The target is bacterial alkyl hydroperoxide reductase protein F, represented by this sequence: MLDTNMKTQLRAYLEKLTKPVELIATLDDSAKSAEIKELLTEIAELSEKVTFKEDNTLAVRKPSFLITNPGSHQGPRFCRFSAGS

The starting binder is an antibody Fv: VH: EVQLVESGGGLVQPGGSLRLSCAASGFTFSIRSMNWVRQAPGKGLEWVGQIKSKSDGYTTHYAESVKGRFTISRDDSKNSLYLQMNSLKTEDTAVYYCARAALLTGAINYWGQGTTVTVSS VL: DIVMTQTPLSLSVTPGQPASISCKSSQSLVDSNGINLLNWVLQKPGQSPQRLIYEASNRYSGVPDRFSGSGSGTDFTLKISRVEAEDVGVYYCMQSKNLRTFGQGTKLEIK

Residues are numbered sequentially along each chain, and the binder's carry the label VH or VL. All structures and changes in binding described here are computed, not measured.

The site is largely helical. It combines an acidic stretch (target Glu35, Glu38, Glu42 and Glu45) with nonpolar side chains (target Leu2, Leu39, Ile43 and Leu46) and the basic target residues Lys7 and Arg11. In the starting model, CDR-H3 sets VH Leu103 and VH Leu104 against the nonpolar surface. VH Arg32, VH Arg100 and VL Arg51 pair with the glutamates, VL Glu55 pairs with target Arg11, and VL Tyr54 and VL Tyr60 rest on target Leu46.

Each mutant is built from and compared with the incumbent, the best design so far.

## Mutant 1: VL Leu37Met

Variant VL Leu37Met is predicted to preserve affinity. In CDR-L1, the leucine only grazes target Arg11, and the methionine has no lasting contact. VH Leu104 picks up packing against target Leu39, but a conservative exchange at the rim seems to matter little. The starting design remains the incumbent.

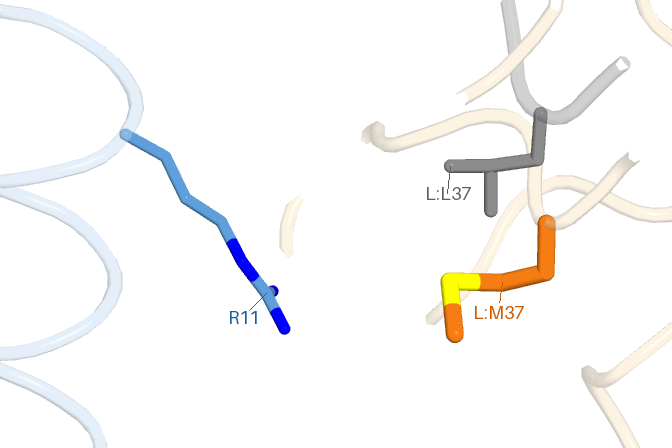
VL Leu37Met is shown with target Arg11, with the old side chain in gray, the new one in orange and the target in blue. In every panel, a dashed line is a polar contact in that particular model; a bond that most other predictions lack is treated as absent in the text.

## Mutant 2: VH Thr28Pro

According to the model, VH Thr28Pro likely has no effect on binding. This CDR-H1 threonine forms side-chain and backbone hydrogen bonds with target Glu38. Proline, which has neither a hydroxyl nor an amide hydrogen, instead lies against target Ala34 and Glu38. Packing gained here and at VH Ile31 and VH Leu104 may offset the lost bonds. The incumbent stays.

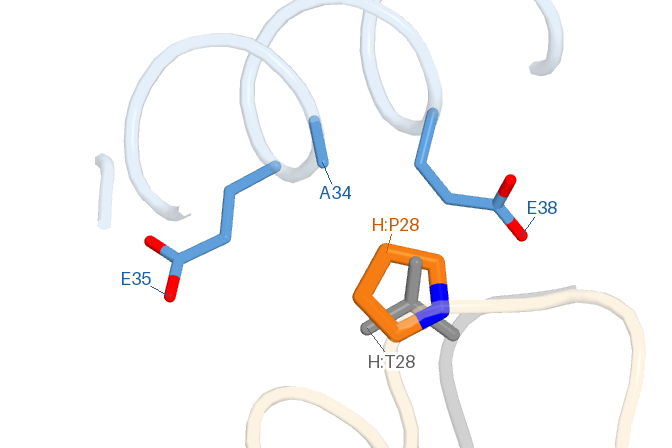
VH Thr28Pro appears with target Ala34, Glu35 and Glu38.

## Mutant 3: VL Ile35Trp

The prediction for VL Ile35Trp is that binding is flat. The tryptophan keeps this CDR-L1 position against target Arg11 and adds packing and a hydrogen bond with target Glu15. However, VL Glu55 loses its salt bridge to Arg11. Gain and loss plausibly cancel, and the substitution is not kept.

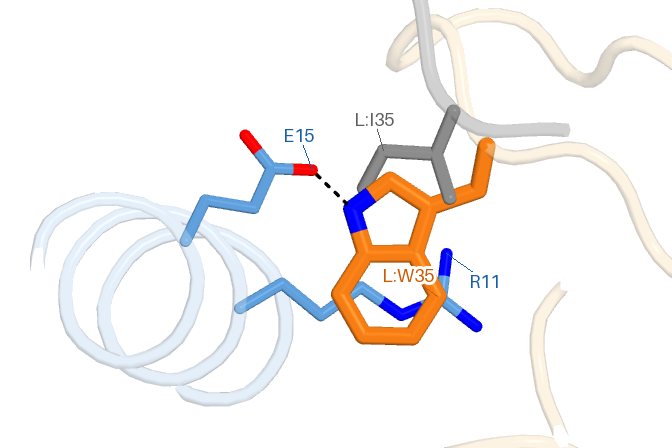
VL Ile35Trp is drawn with target Arg11 and Glu15.

## Mutant 4: VH Ser55Asp

VH Ser55Asp is expected to leave the strength of the complex unchanged. The CDR-H2 serine has no consistent partner, and the aspartate merely brushes target Met1, probably too lightly to count. The incumbent is retained.

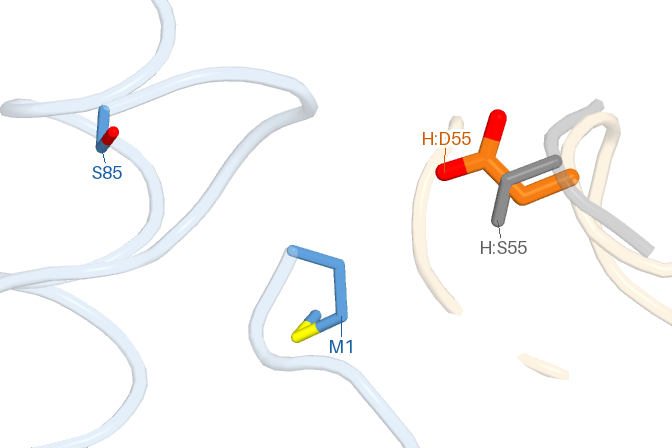
VH Ser55Asp is shown with target Met1 and Ser85.

## Mutant 5: VH Tyr110Asp

Carrying VH Tyr110Asp, the binder is predicted to match the incumbent, which stays in place. The CDR-H3 tyrosine hydrogen-bonds to target Glu45, whereas the shorter aspartate makes no stable contact. The bond from VH Asn109 to target Glu42 also disappears. Both bonds appear dispensable, perhaps because water can replace them.

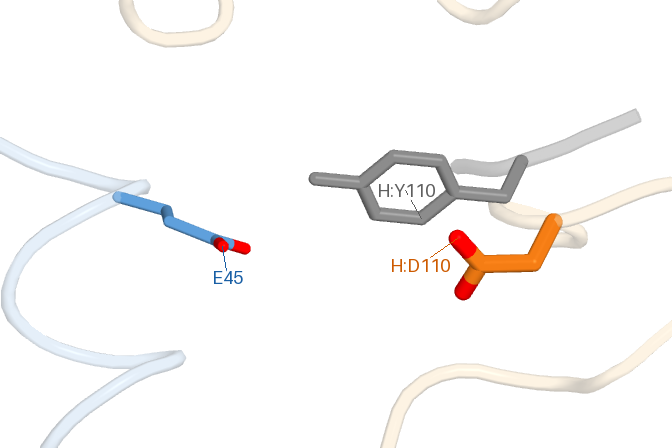
VH Tyr110Asp appears with target Glu45.

## Mutant 6: VH Asn109Asp

When VH Asn109Asp is introduced, modelled binding is essentially unchanged. A hydrogen bond from CDR-H3 to target Glu42 gives way to a negative charge near that same carboxylate. New contacts may compensate: VH Ile31 meets target Glu38, while VH Leu104 gains packing with target Leu39 and a backbone hydrogen bond with Glu42. The substitution is not carried forward.

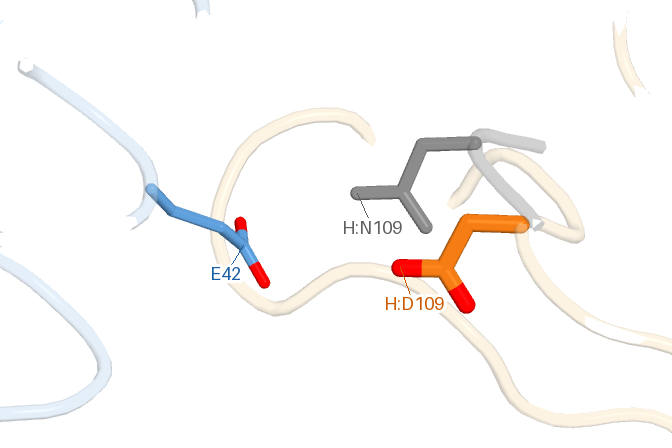
VH Asn109Asp is drawn with target Glu42.

## Mutant 7: VH Leu103Glu

Variant VH Leu103Glu is predicted to lower affinity and is dropped. The CDR-H3 leucine nestles among target Leu2, Glu38, Leu39 and Glu42, with a backbone hydrogen bond to Glu42. The mutant cannot be placed reliably, so its contacts are unknown. A carboxylate would presumably be costly to bury among leucines and be repelled by the glutamates.

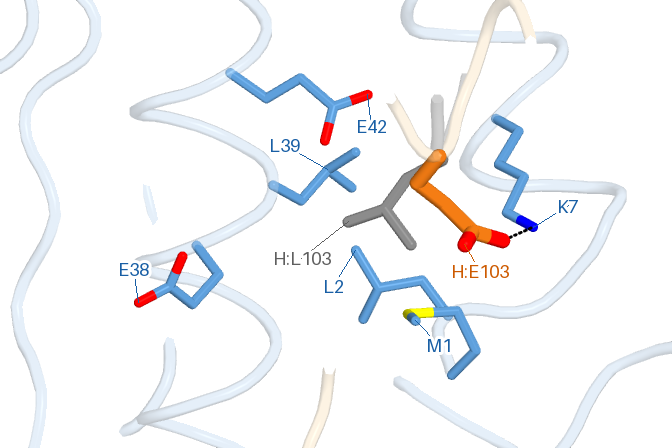
VH Leu103Glu is shown with target Met1, Leu2, Lys7, Glu38, Leu39 and Glu42.

## Mutant 8: VL Ile35Asp + VL Tyr60Asp

From what the model says, VL Ile35Asp + VL Tyr60Asp likely diminishes binding. In the incumbent, the isoleucine leans on target Arg11 and the CDR-L2 tyrosine covers target Leu46. No dependable arrangement emerges for the mutant. Short, charged side chains probably replace this packing poorly, though the effect cannot be assigned to either substitution. Neither is kept.

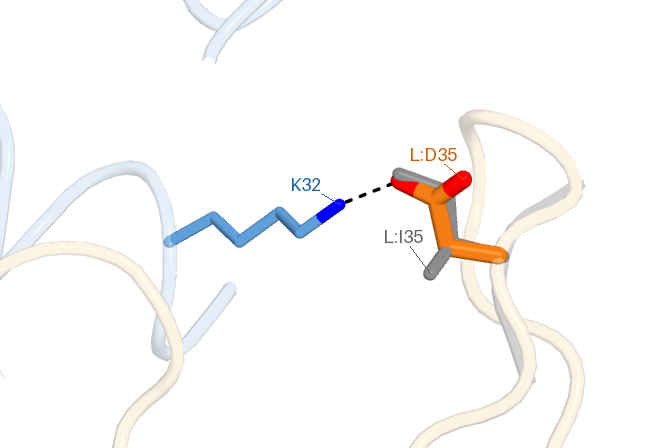
VL Ile35Asp appears with target Lys32, the old binder overlaid on the new pose.

## Mutant 9: VH Arg100Ile + VH Tyr110Glu

The computed call for VH Arg100Ile + VH Tyr110Glu is that binding is down. These CDR-H3 substitutions remove the arginine that pairs with target Glu42 and the tyrosine that bonds to target Glu45, and the resulting geometry is uncertain. Because aspartate is tolerated at VH 110, suspicion falls on losing the arginine, but no mutant isolates it. The incumbent stands.

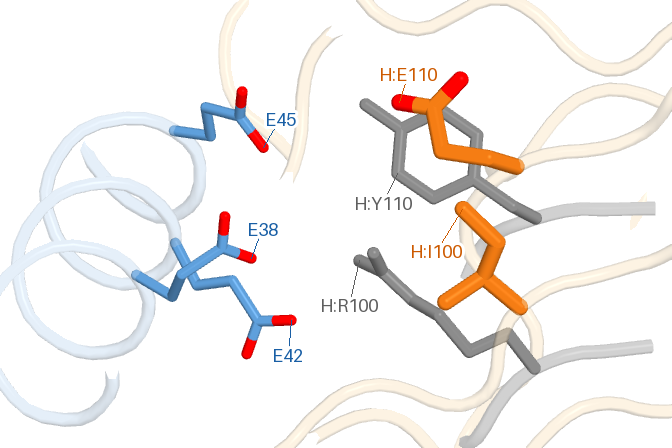
VH Arg100Ile + VH Tyr110Glu is drawn with target Glu38, Glu42 and Glu45.

## Mutant 10: VH Arg32Tyr

VH Arg32Tyr is expected to strengthen the complex, and this mutant becomes the incumbent. The CDR-H1 arginine forms salt bridges with target Glu38 and Glu42; the tyrosine hydrogen-bonds to Glu38 and packs against it.

The surrounding contacts shift too. VH Ile31 reaches Glu38, and VH Leu104 gains a backbone hydrogen bond with Glu42 and takes over target Leu39 from VH Leu103. VH Asn109 loses its bond to Glu42. One reading is that tyrosine supplies a donor and a broad packing surface without the cost of stripping water from a charge. An acidic patch need not be met with a basic residue everywhere.

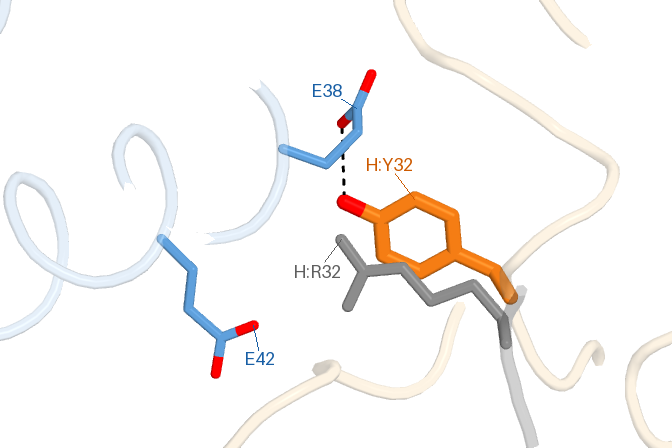
VH Arg32Tyr is shown with target Glu38 and Glu42.

## Mutant 11: VH Thr28Phe + VH Thr105Glu

Carrying VH Thr28Phe + VH Thr105Glu, the binder is predicted to be severely impaired relative to the incumbent. VH Thr28 bonds to and touches target Glu38, while VH Thr105 in CDR-H3 contacts target Leu46 and has a backbone hydrogen bond with target Glu42. The mutant has no trustworthy pose. A glutamate near Glu42 may be repelled, or the phenyl ring may crowd CDR-H1; the pair cannot separate these explanations. Both substitutions are discarded.

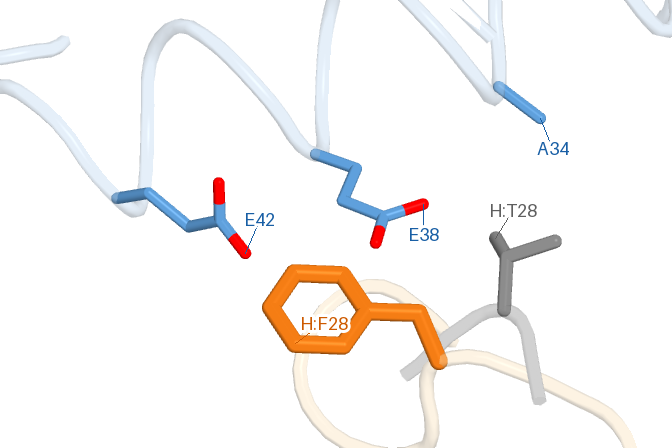
VH Thr28Phe appears with target Ala34, Glu38 and Glu42.

## Mutant 12: VH Leu104Asn

When VH Leu104Asn enters the incumbent, computed binding is greatly weakened. This CDR-H3 leucine fits against target Lys7, Leu39, Glu42 and Ile43, with a backbone hydrogen bond to Glu42. The asparagine mutant cannot be positioned with confidence. Since the side chains are similar in size, the likely problem is a polar amide where the surface suits hydrocarbon. Leucine stays.

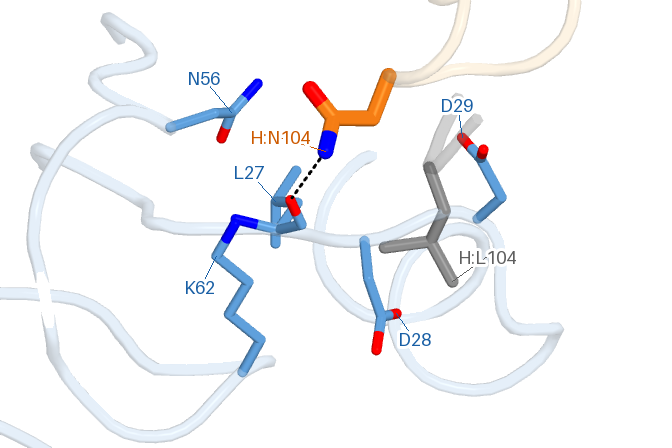
VH Leu104Asn is drawn with target Leu27, Asp28, Asp29, Asn56 and Lys62, the old binder overlaid on the new pose.

## Mutant 13: VH Ala102Arg + VH Leu104Gln

Variant VH Ala102Arg + VH Leu104Gln is predicted to lower affinity sharply and is set aside. The CDR-H3 alanine only skims target Glu42, while the well-packed leucine is again replaced by an amide. The new contacts cannot be established. By analogy with VH Leu104Asn, losing the leucine could suffice, although the bulky arginine may contribute.

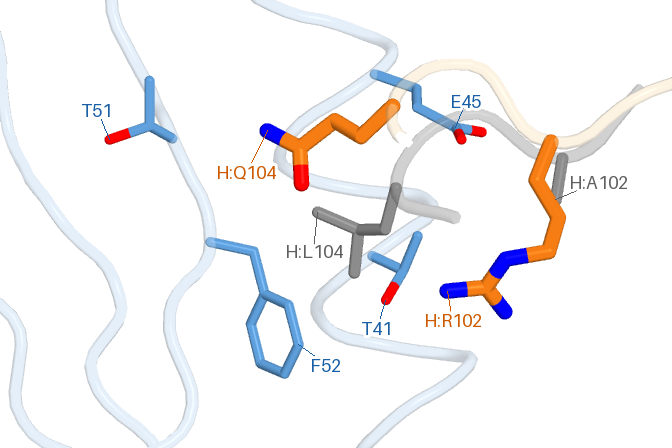
VH Ala102Arg + VH Leu104Gln is shown with target Thr41, Glu45, Thr51 and Phe52, the old binder overlaid on the new pose.

## Mutant 14: VL Ser61Ala

The model indicates that VL Ser61Ala likely enhances binding. This CDR-L2 position keeps its packing and its backbone-to-backbone hydrogen bond with target Glu45, and alanine also touches target Glu48. The serine hydroxyl makes no bond to the target, so a plain methyl group may be easier to bury. The substitution joins VH Arg32Tyr in the incumbent.

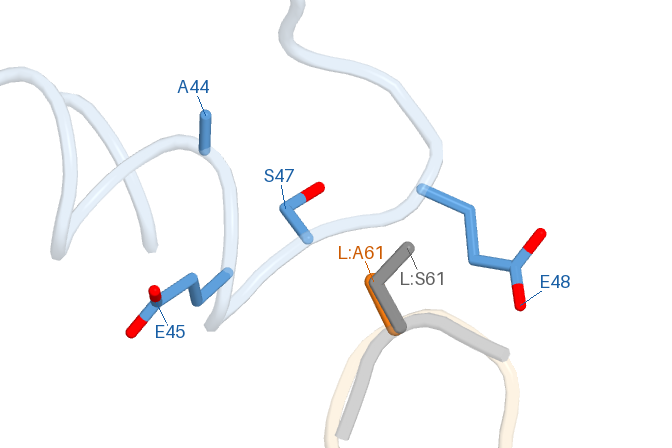
VL Ser61Ala appears with target Ala44, Glu45, Ser47 and Glu48.

## Mutant 15: VH Ile31Arg

For VH Ile31Arg, the prediction is that binding is down. The CDR-H1 isoleucine lies across target Glu35 and Glu38. Arginine still touches Glu35 and forms a salt bridge with Glu38, but VH Thr28 and VH Leu103 lose their packing against Glu38, and VH Thr105 loses its backbone hydrogen bond with target Glu42. These losses apparently outweigh both the ion pair and new packing elsewhere on target Leu10 and Arg11. The incumbent is unchanged.

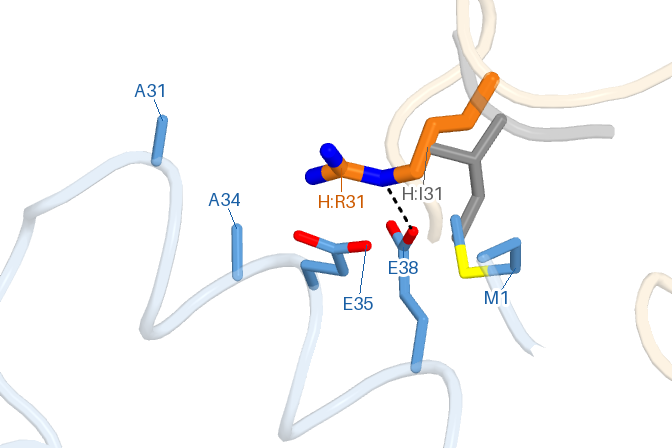
VH Ile31Arg is drawn with target Met1, Ala31, Ala34, Glu35 and Glu38.

## Mutant 16: VH Ser55Asp + VH Thr105Ile

VH Ser55Asp + VH Thr105Ile is expected to strengthen the complex, and both substitutions are kept. VH Ser55 by now touches target Met1; aspartate retains that contact and adds a hydrogen bond to the Met1 backbone, though it sits near the like charge of target Glu35. VH Ile105 gives up the backbone bond with target Glu42 but stays against target Leu46, which VH Leu104 now reaches too.

A more nonpolar cover over Leu46 may explain the gain, since VH Ser55Asp alone is neutral in mutant 4. That comparison uses a different background, however, so the credit remains with the pair.

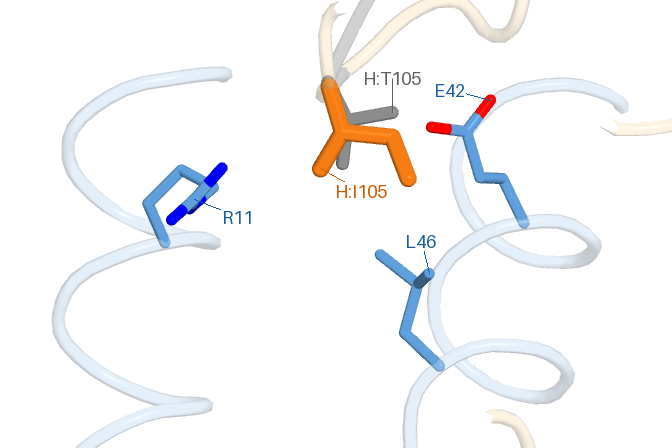
VH Thr105Ile is shown with target Arg11, Glu42 and Leu46.

## The resulting design

The best design overall is: VH: EVQLVESGGGLVQPGGSLRLSCAASGFTFSIYSMNWVRQAPGKGLEWVGQIKSKDDGYTTHYAESVKGRFTISRDDSKNSLYLQMNSLKTEDTAVYYCARAALLIGAINYWGQGTTVTVSS VL: DIVMTQTPLSLSVTPGQPASISCKSSQSLVDSNGINLLNWVLQKPGQSPQRLIYEASNRYAGVPDRFSGSGSGTDFTLKISRVEAEDVGVYYCMQSKNLRTFGQGTKLEIK

It carries VH Arg32Tyr + VH Ser55Asp + VH Thr105Ile + VL Ser61Ala and is predicted to bind far better than the starting Fv. Its interface is modelled with moderate confidence.

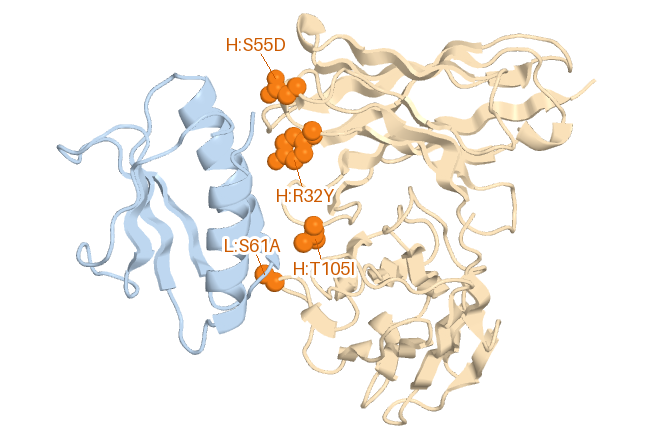
The whole final complex is shown with the target in pale blue, the binder in pale orange and the side chains that differ from the start as orange spheres.

## What the target asks of a binder

The predictions favor a nonpolar CDR-H3 core: leucines at VH 103 and 104 against target Leu2, Leu39 and Ile43, and isoleucine at VH 105 joining VL Tyr54 and VL Tyr60 over target Leu46. That isoleucine is supported only in combination with VH Asp55, which bonds to target Met1.

Around the core, they favor neutral side chains that pack against the glutamates: isoleucine at VH 31 and tyrosine at VH 32 by target Glu38, and alanine at VL 61 by target Glu45 and Glu48. Salt bridges persist from VL Arg51 to target Glu45 and from VL Glu55 to target Arg11, and keeping VH Arg100 is prudent. Single substitutions at VH 28, 109 and 110 and at VL 35 and 37 make little difference.

Above all, the predictions argue against charged or polar replacements for the core leucines. They also disfavor the combinations that put an acid where the binder covers target Leu46, and a new salt bridge that comes at the expense of neighboring contacts.